# A minibinder against a Holospora Rap1a immunity protein

The target was the Rap1a immunity protein domain-containing protein from Holospora, possibly a single domain of it.

Target sequence: MQKIFKIFLWAISLQAYSAGADLIFWIRSTEKRLCGDPVQCQRYLALSPKGKAVVLQALLRRSEYVGRISEIQVINWILKEYQCS

Starting binder sequence: QQVSPNLSVEIEGNKLRVIYIDENGEEKEQIFDLSDEIVRRALSPGGLLVWEDDDGNILLIMREDDVLIATVVRPDDSINILKYRLTPEEQQQ

Predicted complex (target, then binder):
């Protein structure tokens, strides 16, 4: 009982940390890859926050992170991160 | 063609023509020059081509294997997606 409970708490903690870290890591690494080509980087950076979210959602669908992070999480993070007047 | 009135993709020669209907029902056209190295790199396997017009419509074209996946996202968040299968000649770009 106690051993199983400790394993369960570890799994929950690792899952929660991994989900949050996966979102930020994937977004930042994906933007870094996009910016490996200067022209592609310029076009991506010039996009509105919605445009960036569209690109990242499409890239998420082709990535190994599909199912680990959601498209809604990506949209919300991008809109919050790039929300400027 | 009549099956997808809101988004179509045509390739003729070195021109990739994307025709889309905006949120007001107006037809818009964007032409990409496939002889342009920037466009060719964006449409190579694993790449993407993104363009945002002055009205806030977003075109996204991604290539997976021999298929281009074209998406238009409008300012009202309505979306159309179209898959265009490349011919062997078109893949040689």
């Amino acid at each position: 009982m106690q051993k199983i409970f400790k394993i369960f708490l570890w799994a929950i903690s690792l899952q929660a940390y991994s989900a949050g870290a996966d979102l930020i890591f994937w977004i930042r690494s994906t933007e870094k890859r996009l910016c490996g080509d200067p022209v592609q980087c310029q076009r991506y950076l010039a996009l509105s926050p919605k445009g960036k979210a569209v690109v990242l959602q499409a890239l998420l669908r082709r990535s190994e992170y599909v199912g680990r992070i959601s498209e809604i999480q990506v949209i919300n993070w991008i809109l919050k991160e790039y929300q400027c007047s | 063609q009549q099956v997808s009135p809101n988004l179509s993709v045509e390739i003729e020669g070195n021109k990739l023509r994307v025709i889309y209907i905006d949120e007001n029902g107006e037809e818009k056209e964007q032409i990409f020059d496939l002889s342009d190295e920037i466009v060719r790199r964006a449409l190579s396997p694993g790449g993407l081509l993104v363009w945002e017009d002055d009205d806030g419509n977003i075109l996204l074209i991604m290539r997976e294997d021999d298929v281009l996946i074209a998406t238009v996202v409008r300012p009202d968040d309505s979306i159309n997606i179209l898959k265009y299968r490349l011919t062997p000649e078109e893949q040689q770009q």

Every structure and binding outcome described here was computed rather than measured.

## The binder's loops and fifth strand

When Asn14Asp, Leu49His and Glu64Pro were modeled on the binder in step 1, the complex was destabilized, and the starting design remained the running best. Loop residue Glu64 had formed a salt bridge with target Arg62, which proline cannot do. Leu49, in strand 5, had grazed target Arg43, while Asn14 had no steady partner. The variant could not be placed reliably, so the lost charge pair was only one possible cause.

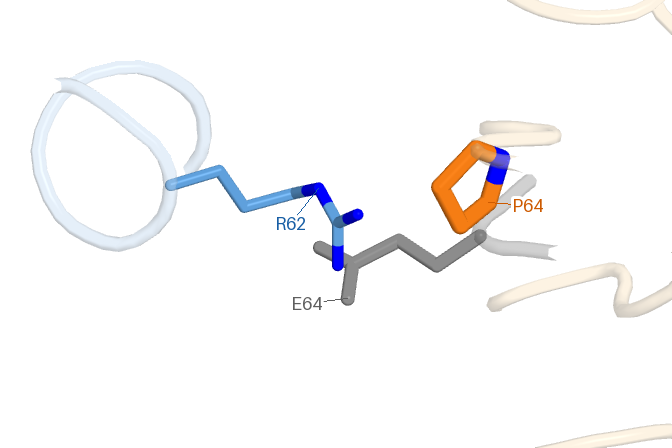
Glu64Pro near target Arg62, with the old side chain gray, the new one orange and target residues blue. Only one of the repeated predictions is pictured each time, with dashes for its possible hydrogen bonds; the description keeps to bonds found in a majority of the models.

Per the model, binding after Asn14Asp, Trp51Ser and Pro75Tyr in step 2 moved upward, making this the running best. Positions 14 and 51 had no steady target contact before or after, and Tyr75 kept the loop's hydrogen bond to target Lys50 through the backbone. The contacts did not explain the gain.

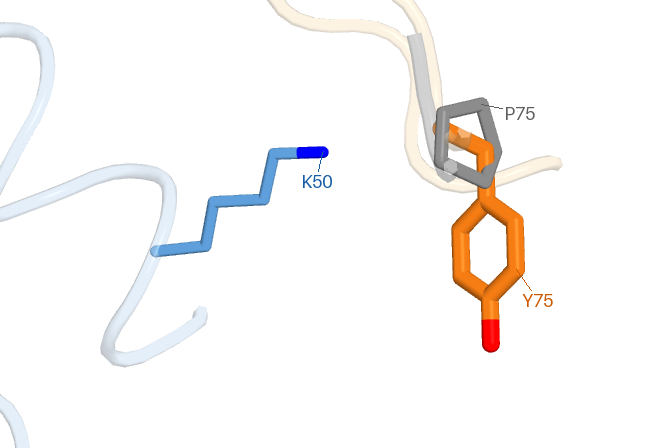
Pro75Tyr beside target Lys50.

Step 3 put Leu49His, Asp65Gly and Tyr75Pro on the binder: predicted binding was far up against the running best, and all three were carried forward. His49 hydrogen-bonded to target Arg43, as a neutral histidine can and leucine cannot, and neighboring Leu48 gained packing against target Gln40. Loop position 65 remained without a steady contact, and the restored Pro75 only brushed target Lys50. The new bond plausibly helped, but His49 had also been present in step 1, so its value may have depended on the accompanying mutations.

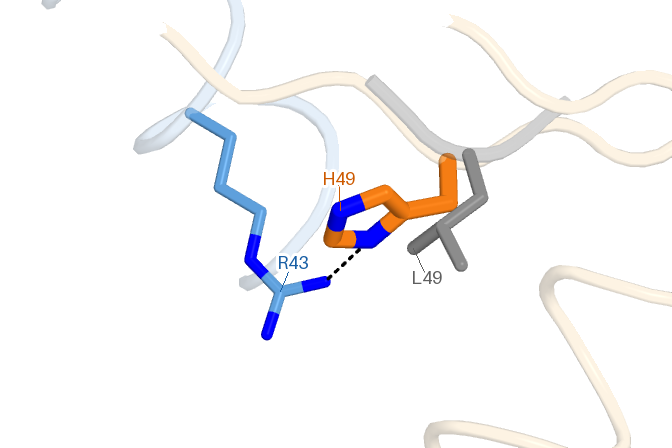
Leu49His beside target Arg43.

## The face against the target's helices

When Ile38Ala, Leu48Asn and Glu52Lys were modeled in step 4, the complex was strongly destabilized, and they were discarded. Ile38, in the binder's helix, had packed against target Val39, and Leu48 against target Leu34, Gln40 and Leu59. Glu52 had hydrogen-bonded to the side chain and backbone of target Ser48. No dependable pose emerged, perhaps because alanine and asparagine offered less nonpolar surface and lysine cannot accept hydrogen bonds.

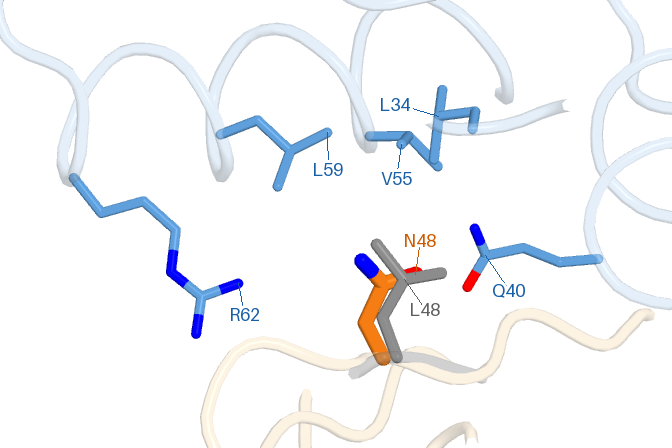
Leu48Asn, overlaid on the earlier pose, with target Leu34, Gln40, Val55, Leu59 and Arg62.

Modeled binding after Arg41Lys, Glu52Ser and Leu60Asp in step 5 fell far below the running best. Helix residue Arg41 had formed a salt bridge with target Asp37, and Leu60, in strand 6, had lightly touched target Val54, Val55 and Ala58. The new arrangement was uncertain. Aspartate would bring a charge to that nonpolar patch, while serine might not reach target Ser48.

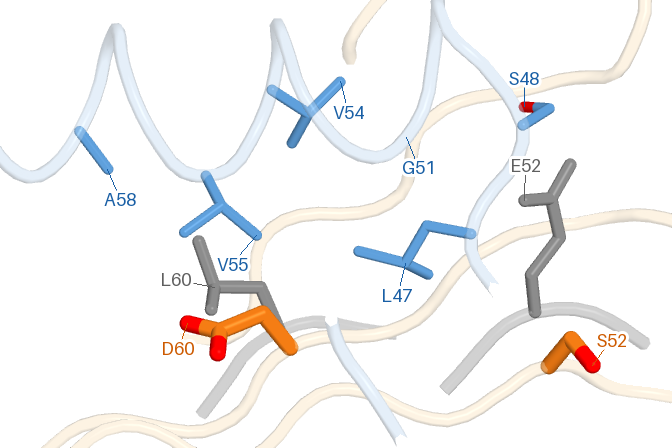
Leu60Asp and Glu52Ser, overlaid on the earlier pose, with target Ser48, Val54, Val55 and Ala58.

## The edges near target Lys50 and Arg62

Step 6 brought Gly47Met, Pro75Ile and Asp77Glu: predicted binding was far down, and the running best stood. Gly47, in strand 5, had by then no steady contact, Pro75 skimmed target Lys50, and Asp77, in strand 8, formed a salt bridge with that lysine. The model found no convincing placement. Glutamate kept the charge, so added length or an altered backbone preference may have been responsible.

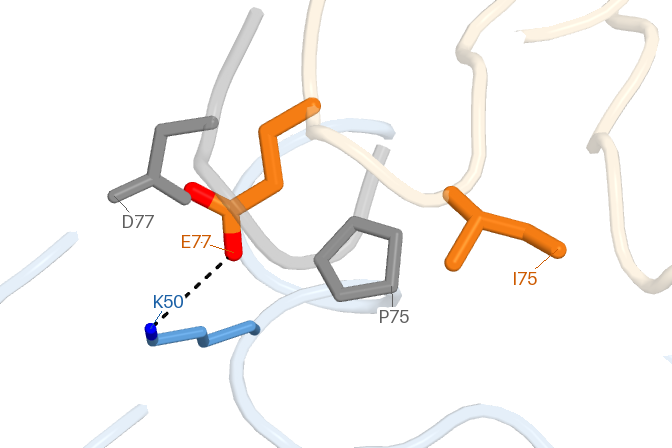
Asp77Glu and Pro75Ile near target Lys50.

When Glu64Pro, Arg74Leu and Ile79Val were modeled in step 7, the complex was stabilized, and this became the running best. Pro64 traded the salt bridge with target Arg62 for packing against it, showing that the charge pair lost in step 1 was dispensable here. Leu74, in strand 7, kept the backbone-mediated hydrogen bond to target Lys50, and position 79 still had no steady contact. Binder Val50 also gained packing against target Arg43. Removing a positive charge near the lysine may have helped, but no mutation was isolated.

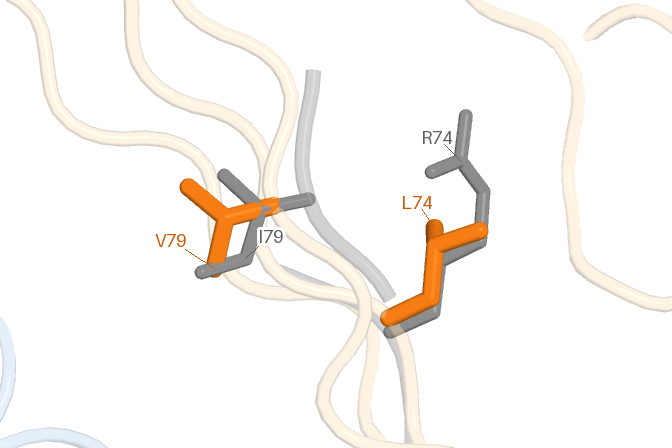
Arg74Leu and Ile79Val, with no target residue close enough to be drawn.

## The packing around target Val54 and Val55

By the model's estimate, binding after Val50Ile, Val73Ile and Asp77Glu in step 8 dropped steeply from the running best. Val50, in strand 5, had nestled against target Arg43, Leu47 and Val55, and Val73, in strand 7, against target Val54. Each mutation added just one carbon, including the one at the Asp77 salt bridge, yet the pose became unreliable. This suggested a fit with little spare room.

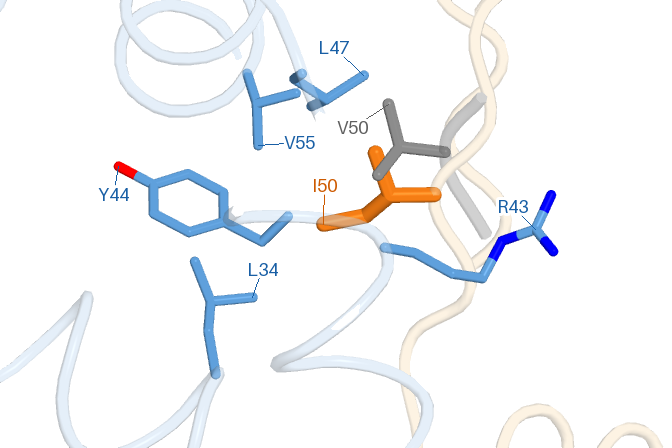
Val50Ile among target Leu34, Arg43, Tyr44, Leu47 and Val55.

In step 9 the binder received Ile38Met, Arg41Met and Val73Trp: computed binding was far below the running best. Methionine could not replace Arg41's salt bridge with target Asp37, and at position 38 it changed the shape facing target Val39. Tryptophan may have been too bulky beside target Val54, although no trustworthy structure was available to show a clash.

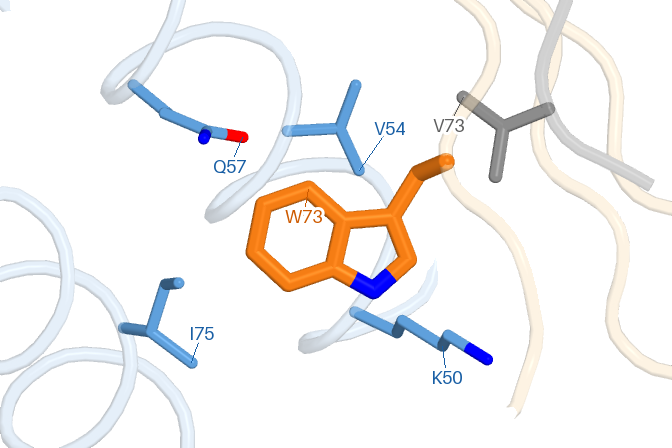
Val73Trp with target Lys50, Val54, Gln57 and Ile75.

When Ile58Val, Pro64Asp and Val73Ile were modeled in step 10, the complex was greatly weakened and its geometry left uncertain. Ile58, in strand 6, had lain against target Lys50, Gly51 and Val54. Glycine lacks a side chain, so a partner may need isoleucine's reach to cover it. Neither enlarging position 73 nor offering target Arg62 an acid again rescued the combination.

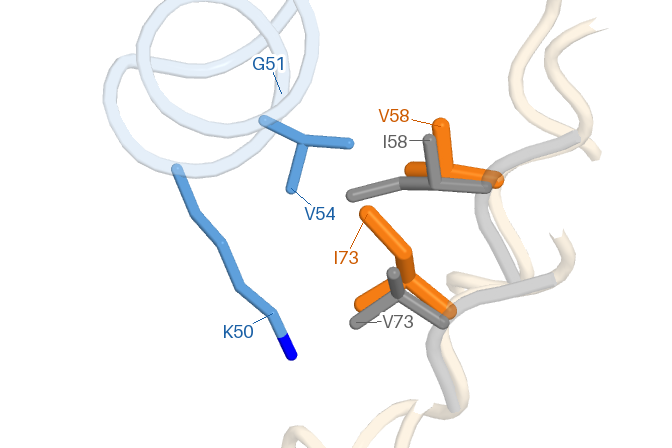
Val73Ile and Ile58Val, overlaid on the earlier pose, with target Lys50, Gly51 and Val54.

Predicted binding after Arg41Lys, Glu52Arg and Val73Ile in step 11 moved far downward, and the running best stayed. Arg41 had both packed against target Asp37 and paired with its charge, and lysine lacks arginine's broad, flat end. Arginine at 52 replaced the acceptor facing target Ser48 with a donor. Without a settled pose, these effects could not be separated from that of Ile73.

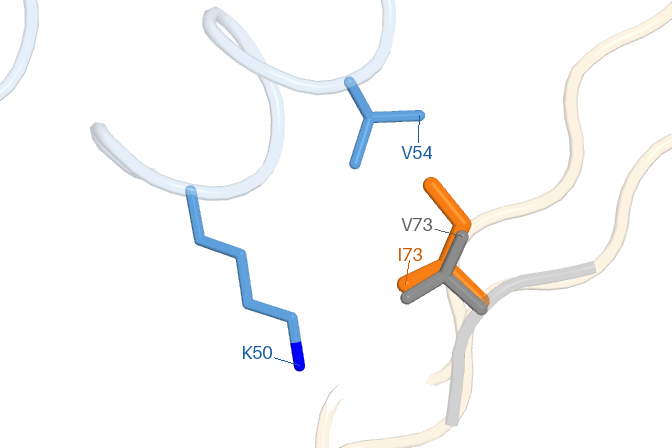
Val73Ile, overlaid on the earlier pose, near target Lys50 and Val54.

Step 12 introduced Ser51Ala, Ile69Phe and Val73Ile: modeled binding was far down against the running best, with no reliable placement. Ser51 had only grazed target Leu47, and Ile69, in strand 7, target Arg62. With so little contact at those positions, suspicion fell on the recurring Ile73 beside target Val54, though phenylalanine could also have disturbed the binder's own packing.

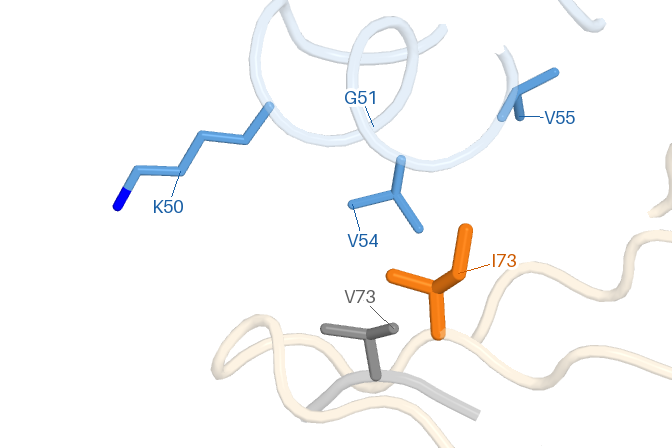
Val73Ile with target Lys50, Gly51, Val54 and Val55.

## The polar anchors and their nonpolar neighbors

When Leu48Val, Glu52Tyr and Pro75Ser were modeled in step 13, the complex was heavily destabilized and no pose was well supported. Valine would shorten the side chain that had reached target Gln40 and Leu59. Tyrosine put a bulky ring in place of the carboxylate bonded to target Ser48, and serine may have loosened the loop near target Lys50.

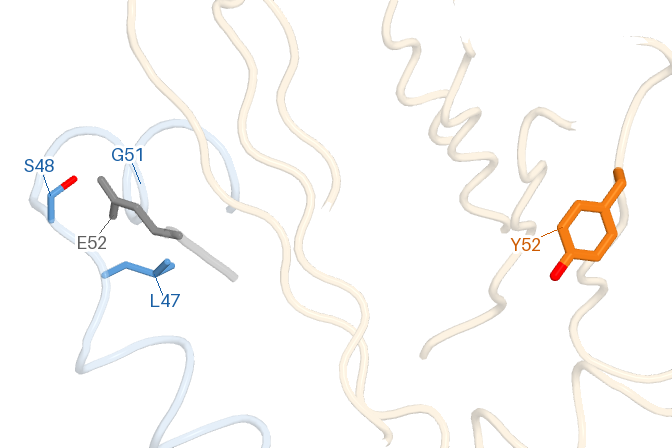
Glu52Tyr, overlaid on the earlier pose, with target Leu47, Ser48 and Gly51.

According to the model, binding after Glu52Asp, Leu60Phe and Asp77Glu in step 14 sank far below the running best. Both acids kept their charge but changed their reach, toward target Ser48 and Lys50 respectively. Leu60, which now packed against target Val55, became larger. The complex was poorly defined, hinting that length and shape mattered even when chemistry was conserved.

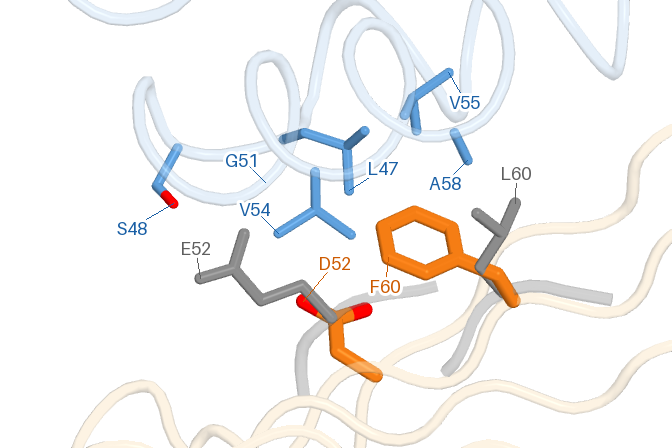
Leu60Phe and Glu52Asp, overlaid on the earlier pose, with target Ser48, Val54, Val55 and Ala58.

Step 15 applied Arg41Lys, Val73Leu and Pro75Leu: expected binding was far down, and the running best was retained. Lysine again replaced the arginine paired with target Asp37, and leucine, like the earlier replacements for Val73, added bulk against target Val54. Either could explain the uncertain pose. Pro75 was a less obvious cause, since tyrosine had been tolerated there.

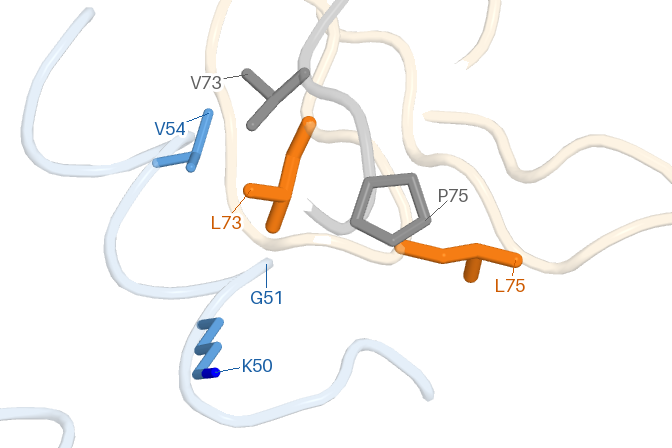
Val73Leu and Pro75Leu near target Lys50, Gly51 and Val54.

When Leu48Thr, His49Ile and Val73Ile were modeled in step 16, the complex was sharply destabilized and could not be placed with confidence. His49 had both packed against and hydrogen-bonded to target Arg43, and isoleucine could offer only packing. Threonine was shorter and more polar than the leucine facing target Leu59. Ile73 again clouded the attribution.

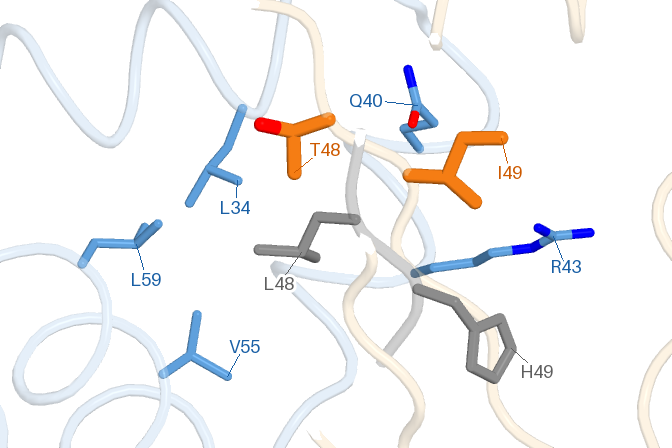
Leu48Thr and His49Ile with target Leu34, Gln40, Arg43, Val55 and Leu59.

Computed binding after Glu52Lys, Met62Arg and Pro64Val in step 17 moved far below the running best. Met62, in strand 6, had packed against target Ala58 and Arg62, with Pro64 also resting on that arginine. No clear pose resulted. A binder arginine could repel the target's, while Lys52 again removed the acceptor for target Ser48.

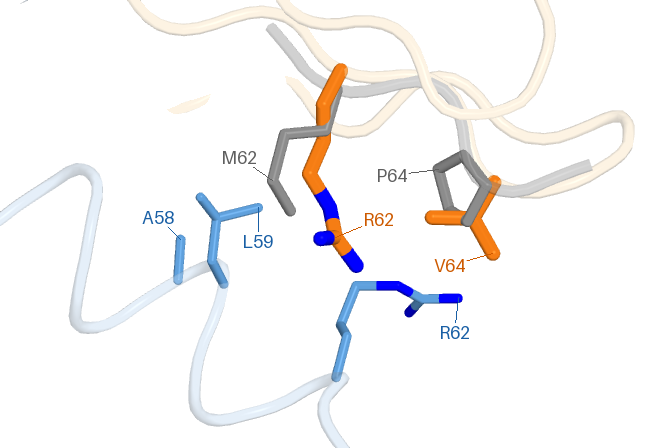
Met62Arg and Pro64Val, overlaid on the earlier pose, with target Ala58, Leu59 and Arg62.

Step 18 combined Glu52Gln, Leu60Asp and Pro75Gln: predicted binding was far down against the running best, and the pose was doubtful. Glutamine has glutamate's length and might still have bonded to target Ser48, while Pro75 had little contact to lose. The charge placed against target Val55 was thus a plausible cause, as in step 5.

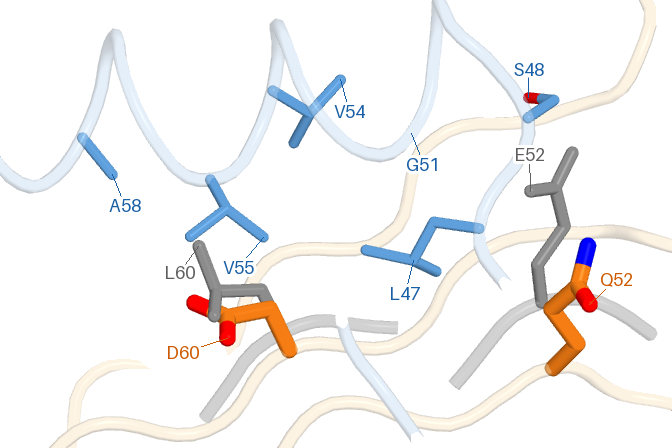
Glu52Gln and Leu60Asp, overlaid on the earlier pose, with target Ser48, Val54, Val55 and Ala58.

When Ile38Val, Arg41Val and Ile58Val were modeled in step 19, the complex was strongly destabilized, and they were not kept. All three side chains shrank, probably thinning the packing against target Val39 and Gly51, and valine could form no salt bridge with target Asp37. The new contacts could not be assigned reliably.

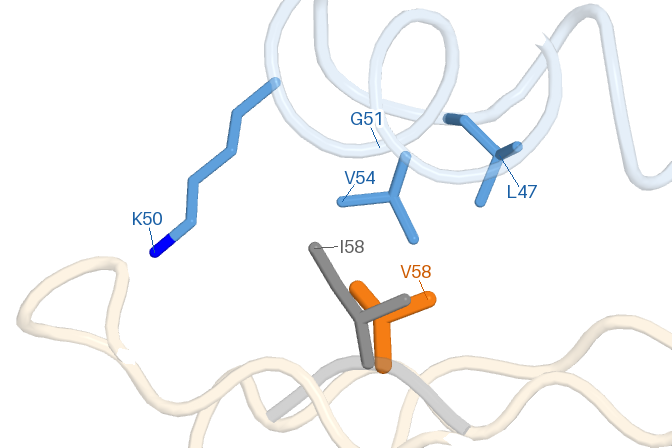
Ile58Val, overlaid on the earlier pose, with target Leu47, Lys50, Gly51 and Val54.

## The interface as a whole

The overall best was the design from step 7, predicted to bind far better than the start and with a confidently modeled interface. It carried Asn14Asp, Leu49His, Trp51Ser, Glu64Pro, Asp65Gly, Arg74Leu and Ile79Val.

Final binder sequence: QQVSPNLSVEIEGDKLRVIYIDENGEEKEQIFDLSDEIVRRALSPGGLHVSEDDDGNILLIMRPGDVLIATVVLPDDSVNILKYRLTPEEQQQ

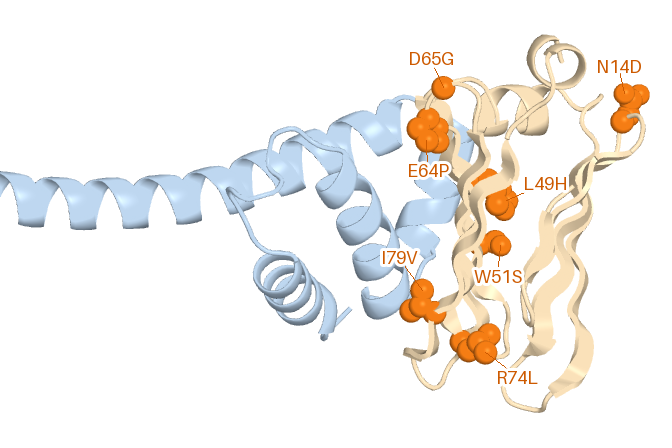
The final complex, with the target pale blue, the binder pale orange and side chains that differ from the start as orange spheres.

Because mutations came in groups, the preferences at individual positions remained inferences. The predictions favored closely fitted nonpolar side chains against the target's helices. Binder Val50, Ile58, Leu60 and Val73 covered the patch around target Leu47, Gly51, Val54 and Val55. Ile38 met target Val39, Leu48 met target Gln40 and Leu59, and Met62 and Pro64 rested against target Arg62.

Around this packing, the predictions favored polar partners of suitable reach: Arg41 for target Asp37, His49 for target Arg43, Glu52 for target Ser48 and Asp77 for target Lys50. The bond from position 74 to that lysine ran through the backbone and did not need arginine.

The predictions disfavored combinations that enlarged Val73, trimmed Ile38, Leu48 or Ile58, or put charge at positions 60 or 62. Every variant that replaced Arg41, Glu52 or Asp77 also had much weaker predicted binding, even when the charge was preserved.